Designing a minibinder against a DUF6916 domain-containing protein

How can a small helical protein hold on to a surface where greasy and polar side chains lie side by side? That was the problem posed by our target, a DUF6916 domain-containing protein from Burkholderiaceae. Its strands presented leucine, valine and phenylalanine among threonines and histidines, and its loops added methionine, proline, glutamine and arginine. A binder had to cover the nonpolar groups without paying too dearly for stripping water from the polar ones.

Here was the target: MLSIPTHAELLEAIGQRFAFGTADGQTVDTVLVHAPSGIPMNERFVCYSATFELPAGVHLPQAVYRIGSPSGRAWDLLATPTRPTDDGRATLTVVVHSHADELANAAGSRNIT

And here was the starting minibinder, 73 residues long: MSPELREKLKKIAMKIIREISGGKMPEKEVEKVADYVVDLISLIVWNLEYYSDEEKEKLVRDFIEANFSPYLQ

In silico complex, binder last:
């Protein structure tokens, strides 16, 4: 089980709902709205991100959240407040900056028949 | 982001990178990683100038630990 989502599964899930679990046990429904590639520090790394739109009037700080995907996968990831949407909804962004070798190994395990 | 805020965040980032790397990383590399981290934060974080100094340090520390710690150790 990967400790991070792959970029491909984020891209496939754009528009879908992800559940953010807070440390106090509450759950916030979000929508994945964007998952762009980023520029990694060097060729040994990959960088991409995922931006989640919060419900109207809901605000969450930078913290580690348990993020549940619509396919039933879950991860503990740091998410950071980012620019609100044009209609004023708050957003949180997860950045993945990881060794390419670790992601290549995880992608290779997806070749299991 | 203002130059003053960027420099403050860079100093914070360099301190944290030195801590995580156990002082083993050359200062040129510490600065390079710190510059990258601050540039990445500046693209993402909203309204950072309104955070307290303690909140800024925690934000930068958590960000580095989450995304860069394996590289620094």
């Amino acid at each position: 089980m990967l400790s991070i989502p792959t970029h491909a599964e984020l891209l496939e899930a754009i528009g879908q709902r992800f559940a953010f679990g807070t440390a106090d046990g509450q759950t916030v429904d979000t929508v994945l709205v964007h998952a762009p590639s980023g520029i990694p520090m060097n060729e040994r790394f990959v960088c991409y991100s995922a931006t989640f739109e919060l419900p109207a009037g809901v605000h969450l700080p930078q913290a580690v959240y348990r993020i549940g995907s619509p396919s039933g996968r879950a991860w503990d990831l740091l998410a950071t407040p980012t620019r609100p949407t044009d209609d004023g909804r708050a957003t949180l962004t997860v950045v993945v900056h990881s060794h390419a070798d670790e992601l290549a190994n995880a992608a290779g395990s997806r070749n299991i028949t | 982001m203002s130059p003053e805020l960027r420099e403050k965040l860079k100093k914070i980032a360099m301190k944290i990178i030195r801590e995580i790397s156990g002082g083993k990383m050359p200062e040129k590399e510490v600065e390079k990683v710190a510059d990258y981290v601050v540039d990445l934060i500046s693209l993402i974080v909203w309204n950072l100038e309104y955070y307290s100094d303690e909140e800024k340090e925690k934000l930068v520390r958590d960000f580095i630990e989450a995304n860069f710690s394996p590289y620094l150790q």

The binder met the target with its second and third helices and the loop between them. A script proposed swaps, and each candidate was built on the incumbent, the best design up to that point, and compared with it. All structures and effects on binding were computed, not measured, and rested on a prediction model's judgment of the interface.

1. The first candidate combined V33N and F63T. The binder's Val33, in helix 2, had rested against target Met41, while its Phe63, in helix 3, had covered target Leu78 and Val95. Predicted affinity fell sharply, and the starting design stayed. The candidate could not be placed on the target with any certainty. Trading hydrophobic side chains for polar ones on both helices probably removed too much nonpolar contact, though neither swap could be singled out.

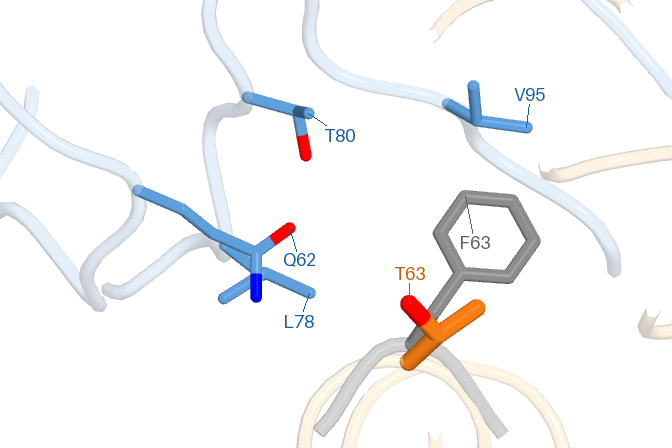
The F63T swap beside target Gln62, Leu78, Thr80 and Val95, with the old side chain in gray, the new one in orange and target residues in blue. In every panel, a dashed line is a polar contact in that particular model; only those that persist from model to model count as bonds in the text.

2. Next came L40K, in helix 2, where the binder's leucine had only grazed target Val95. This candidate was predicted to bind worse and was set aside. The lysine did form a hydrogen bond to the backbone of target Ile39, but that may have been poor compensation for bringing a charge into largely nonpolar surroundings.

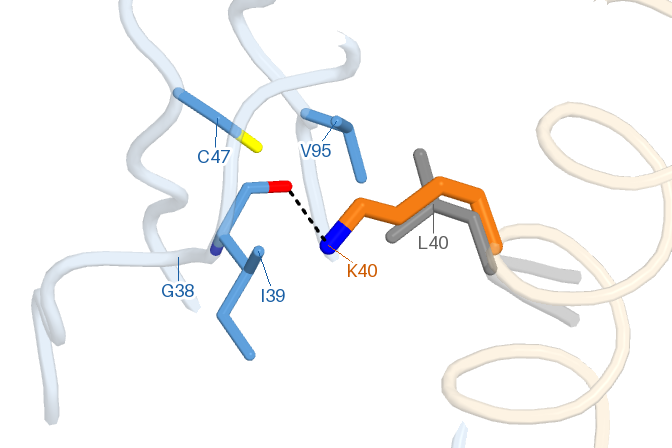
The L40K swap with target Gly38, Ile39, Cys47 and Val95.

3. In the binder's loop, V45T replaced a valine that had leaned on target Thr80. The predicted effect was neutral, so the valine remained. The new threonine brushed target Thr80, Pro81 and Thr82. Threonine has nearly the shape of valine, with a hydroxyl in place of a methyl, and this partly polar patch seemed to accept either.

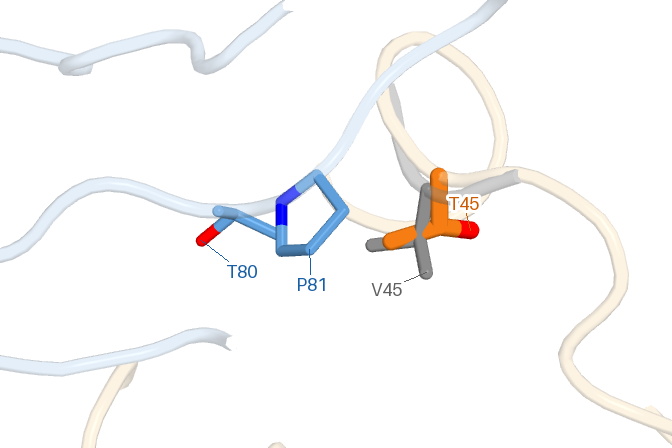
The V45T swap near target Thr80 and Pro81.

4. At the end of helix 2, I44V shortened a binder isoleucine that had nestled against target Thr82, Thr93 and Val95. Predicted affinity hardly moved, and the incumbent stood. Valine reached the same partners, which suggested that isoleucine's extra carbon had been contributing little.

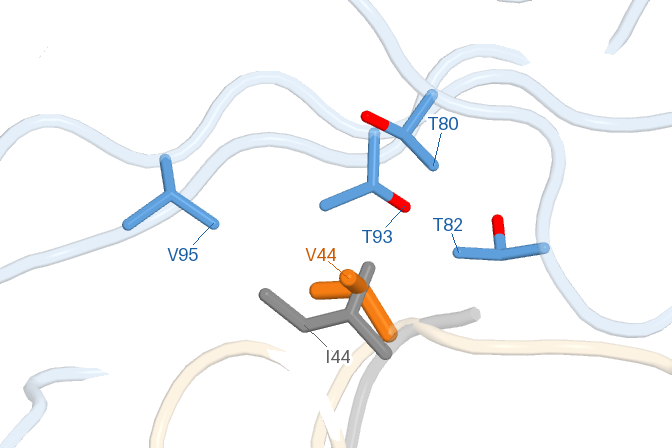
The I44V swap among target Thr80, Thr82, Thr93 and Val95.

5. The swap E29F put an aromatic ring in place of a helix 2 glutamate that had made no consistent contact with the target. The candidate was predicted to bind about as well as the incumbent and was not adopted. Phenylalanine found no lasting partner either, so the position probably lay outside the working interface. Elsewhere, a hydrogen bond appeared between binder Tyr71 and target Glu102, without evident benefit.

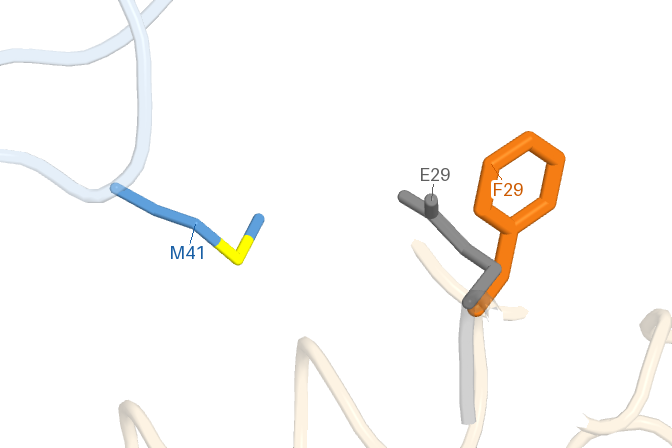
The E29F swap shown with target Met41.

6. With F63M, a flexible chain replaced the helix 3 ring that had covered target Leu78 and Val95. The prediction was essentially unchanged, and phenylalanine stayed. Methionine only skimmed target Leu78 and Thr80, while binder Asn67 settled against target His97 and hydrogen-bonded to its backbone. The ring was apparently dispensable here, perhaps because methionine was still hydrophobic, or because the new contacts nearby made up the difference.

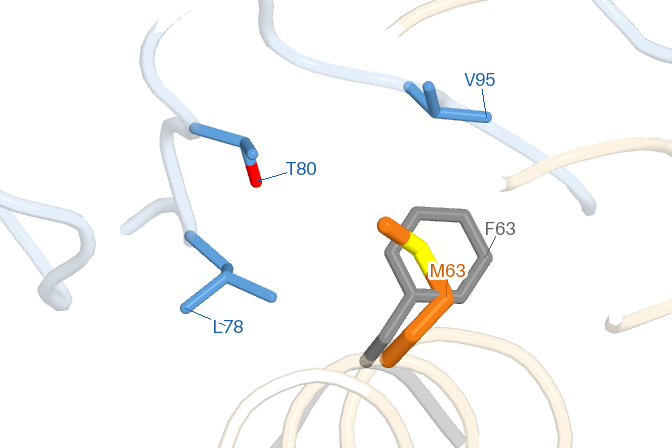
The F63M swap beside target Leu78, Thr80 and Val95.

7. This candidate paired E29S in helix 2 with K58S in helix 3. The binder's Glu29 had lacked a regular target partner, and its Lys58 had just reached target Gln62. Predicted affinity held level, and neither swap was kept. Ser29 remained unengaged, and Ser58 had a similarly faint contact with target Gln62. Those long, charged side chains seemed to have been doing little for the interface.

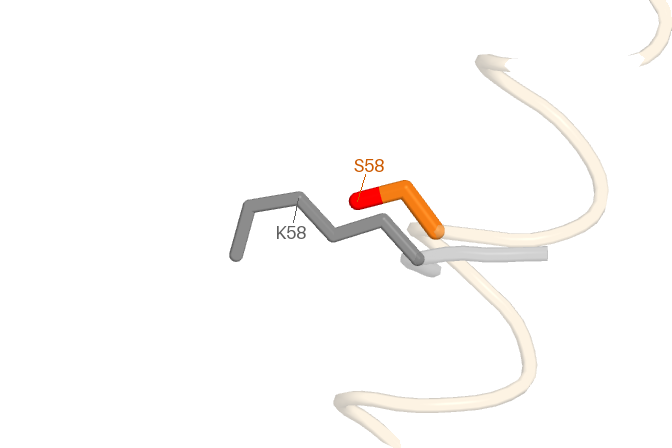
The K58S swap, with no target residue near enough to be drawn.

8. Back in the binder's loop, Y51G removed a tyrosine side chain that had lightly touched target Pro81. The predicted effect was negligible, and the incumbent remained. Glycine made no persistent contact with the target. Even a large aromatic residue, it appeared, could be spared when it met the target only glancingly.

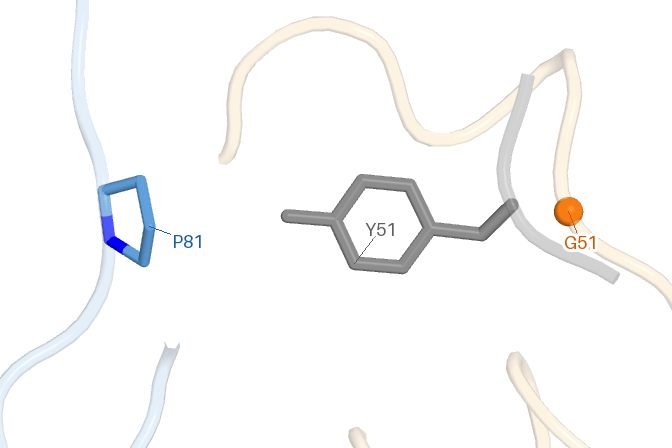
The Y51G swap near target Pro81.

9. Then came Y36I, in helix 2. The binder's Tyr36 had lain against target Ile39, Pro40, Met41 and His97, with hydrogen bonds to His97 and to the backbone of Ile39 and Met41. The predicted effect was strongly negative, and the swap was dropped. No reliable bound arrangement emerged. Isoleucine offered neither a broad ring nor a hydroxyl, so it probably could not bridge the target's loop and strand as tyrosine had.

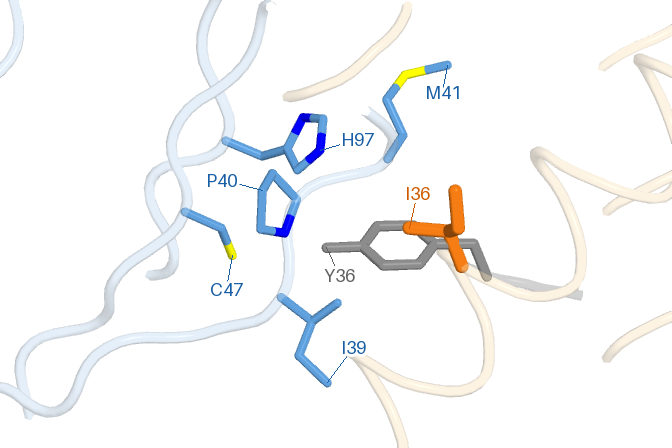
The Y36I swap among target Ile39, Pro40, Met41, Cys47 and His97.

10. The swap I44L exchanged the helix 2 isoleucine, seated against target Thr82, Thr93 and Val95, for its isomer. Predicted affinity rose, and this candidate became the incumbent. Leucine kept the same partners, and binder Leu59 lost its packing against target Gln62, so the contacts alone did not explain the gain. Leucine branches farther from the backbone and generally suits a helix better, and either property might have helped.

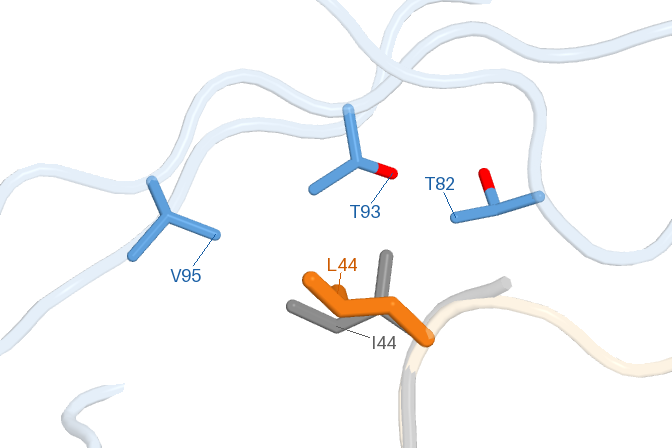
The I44L swap with target Thr82, Thr93 and Val95.

11. On that Leu44 background, K58R and D62N were made together in helix 3. The binder's Lys58 had grazed target Gln62, and its Asp62 had been in only light contact with target Gln62 and Leu78. The pair was predicted to bind better, and both swaps passed into the new incumbent. Binder Asn62 sat more firmly against target Gln62 and Leu78 and hydrogen-bonded to the glutamine, while Arg58 still only grazed it. Meanwhile, binder Leu59 lost its backbone hydrogen bond to that glutamine, and binder Phe63 drew away from target Leu78. A neutral amide plausibly suited a spot beside a leucine better than a charged carboxylate did, but neither swap was tested alone, so the credit belonged to the pair.

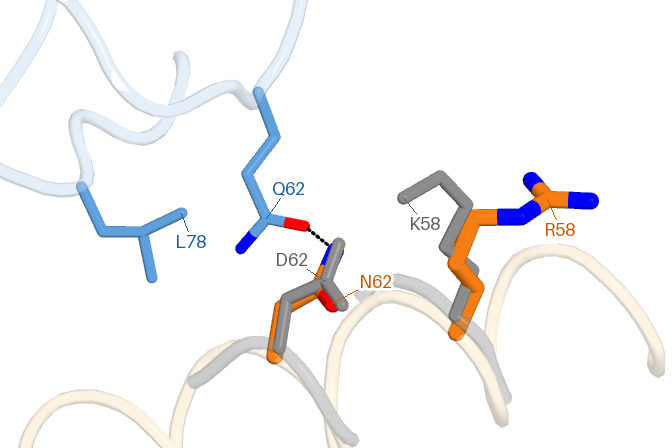
The binder's D62N and K58R swaps beside target Gln62 and Leu78.

12. Next, F63W enlarged the helix 3 ring, which in this incumbent had rested on target Val95. Predicted affinity dropped steeply, and phenylalanine was retained. Tryptophan contacted both Leu78 and Val95 on the target, so lost contact at this position was no explanation. Since flexible methionine had been tolerated earlier, the bulky, rigid indole may have disturbed the seating of the helix.

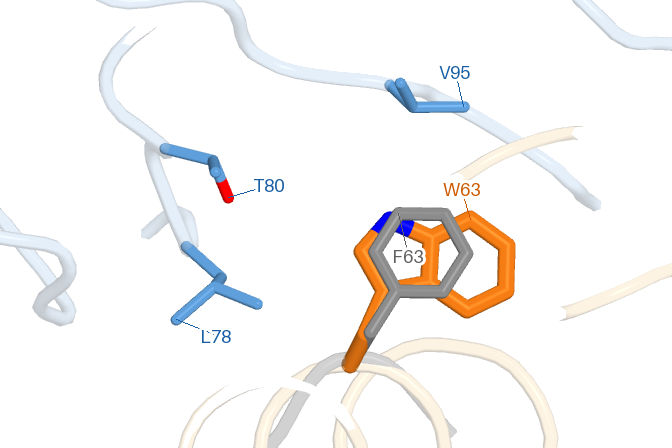
The F63W swap with target Leu78, Thr80 and Val95.

13. Another candidate joined L44M in helix 2 with A66L in helix 3. The binder's Leu44 had sat against target Thr82, Thr93 and Val95, and its Ala66 against target Leu78. It was predicted to bind far worse, and the incumbent held. Methionine kept leucine's partners and added target Thr80, while Leu66 still met target Leu78. Elsewhere, binder Tyr36 regained a hydrogen bond to the backbone of target Met41, but binder Trp46 lost contact with target Thr82. Longer side chains may have crowded the interface, though the responsibility could not be divided between them.

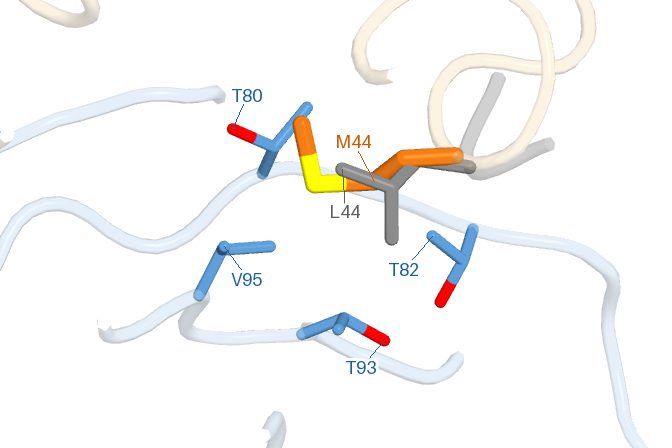
The L44M swap among target Thr80, Thr82, Thr93 and Val95.

14. In the binder's loop, W46D replaced a tryptophan that had stretched across target Thr82, Arg83 and Pro84. The result was a large fall in predicted affinity, and tryptophan stayed. Aspartate lay against target Arg83 and formed a salt bridge with it, but no longer covered the flanking threonine and proline. A charge pair, probably exposed to water, seemed a poor substitute for a broad ring lying along the target's loop.

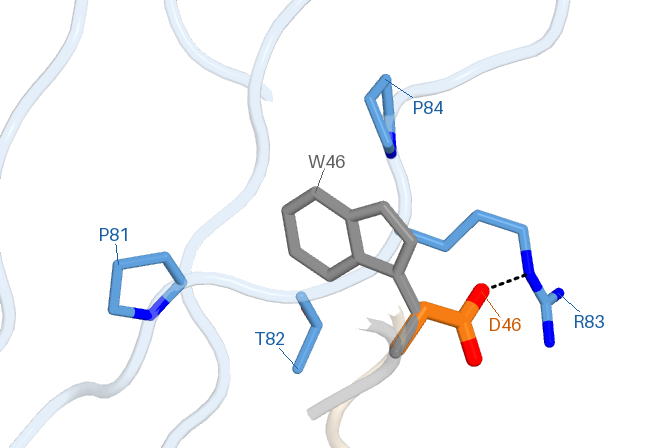
The W46D swap beside target Pro81, Thr82, Arg83 and Pro84.

15. The loop swap V45T returned, now with F68L in helix 3. In the incumbent, binder Val45 had brushed target Thr80 and Pro81, and binder Phe68 had pressed against target Met41 and His97. Together the swaps had a strongly negative predicted effect and were discarded. Both new residues kept the old partners, which left the cause unclear. Because V45T alone had been neutral, suspicion fell on the loss of the ring, a shape well suited to methionine and histidine neighbors, although that earlier test had used a different incumbent.

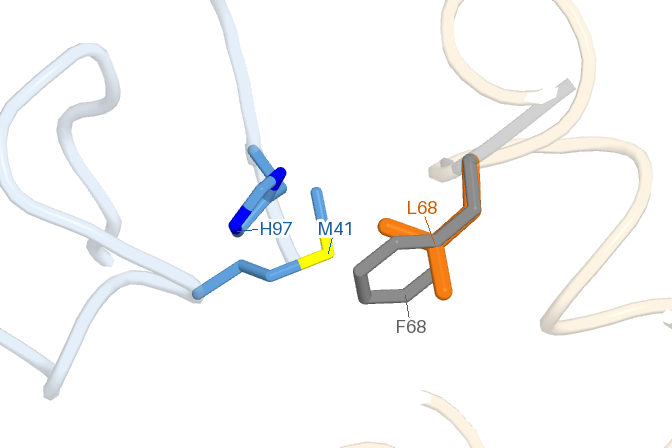
The F68L swap with target Met41 and His97.

16. With L44V, valine replaced the helix 2 leucine that had contacted target Thr82, Thr93 and Val95. This candidate was predicted to bind much worse, and leucine kept its place. Valine held on to the threonines but no longer reached target Val95. Binder Tyr36 recovered its hydrogen bond to the backbone of target Met41, and binder Leu59 its packing against target Gln62, evidently without making up the loss. Valine had matched isoleucine in the starting design, so the likeliest reading was that leucine's shape and reach fitted better than either side chain that branches next to the backbone.

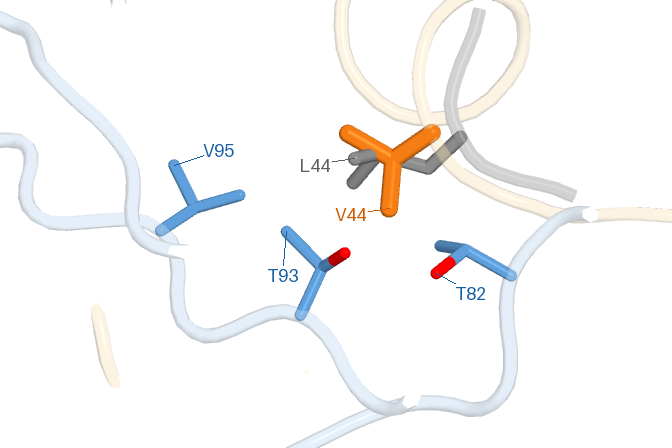
The L44V swap near target Thr82, Thr93 and Val95.

17. The swap Y36F removed just the hydroxyl from the binder's helix 2 tyrosine. That residue had lain against target Ile39, Pro40, Met41 and His97, hydrogen-bonding to His97 and the Ile39 backbone. Predicted affinity fell, and the incumbent was unchanged. Phenylalanine still met target Pro40, Met41 and His97, but the hydrogen bonds and the Ile39 contact were gone. The setback was milder than the earlier one with isoleucine, suggesting that ring and hydroxyl each contributed.

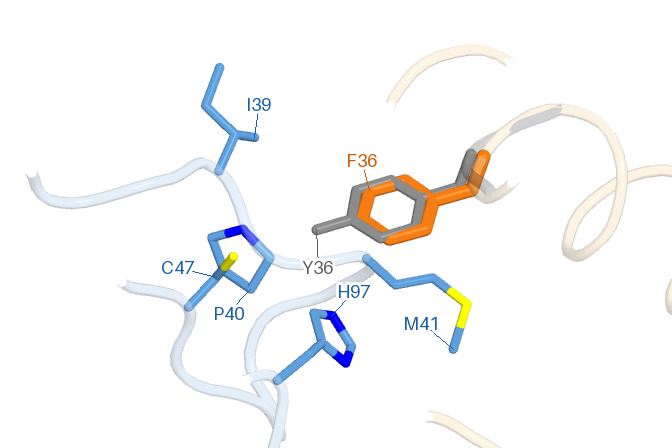
The Y36F swap among target Ile39, Pro40, Met41, Cys47 and His97.

The best design overall was therefore candidate 11, carrying I44L, K58R and D62N. It was predicted to bind far better than the starting design, and its interface was modelled with confidence.

This was its sequence: MSPELREKLKKIAMKIIREISGGKMPEKEVEKVADYVVDLISLLVWNLEYYSDEEKERLVRNFIEANFSPYLQ

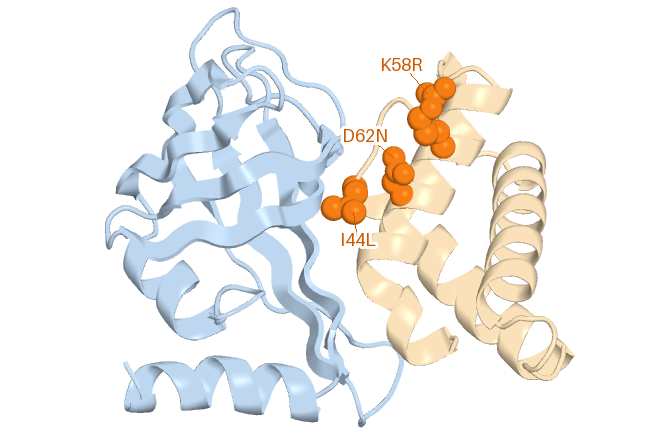
The whole final complex, with the target in pale blue, the binder in pale orange and the side chains changed by I44L, K58R and D62N as orange spheres.

So what did this target want from a binder? On helix 2, the predictions favored tyrosine at position 36, with its ring against the target's Ile39 to Met41 loop and hydrogen bonds to that loop's backbone and to target His97. They favored leucine at position 44, over target Thr82, Thr93 and Val95, and tryptophan at loop position 46, along target Thr82, Arg83 and Pro84.

On helix 3, they favored binder Asn62, facing target Gln62 and Leu78, in company with Arg58. Position 63 suited a moderately sized hydrophobic residue, phenylalanine or, in the starting design, methionine, and position 68 probably needed its aromatic ring beside target Met41 and His97. The binder's Val33 and Tyr71 completed the cover over target Met41, with Tyr71 also meeting target Phe45, and its Ala66 lay against target Leu78, though none of these was varied alone.

Binder positions 29, 45 and 51 tolerated the single swaps tried there. The predictions argued against lysine at 40, tryptophan at 63, polar residues at 33 and 63 together, and longer side chains at 44 and 66 together. They also argued against shortening Leu44, removing the hydroxyl or ring of Tyr36, and giving up the broad surface of Trp46, even in exchange for a salt bridge.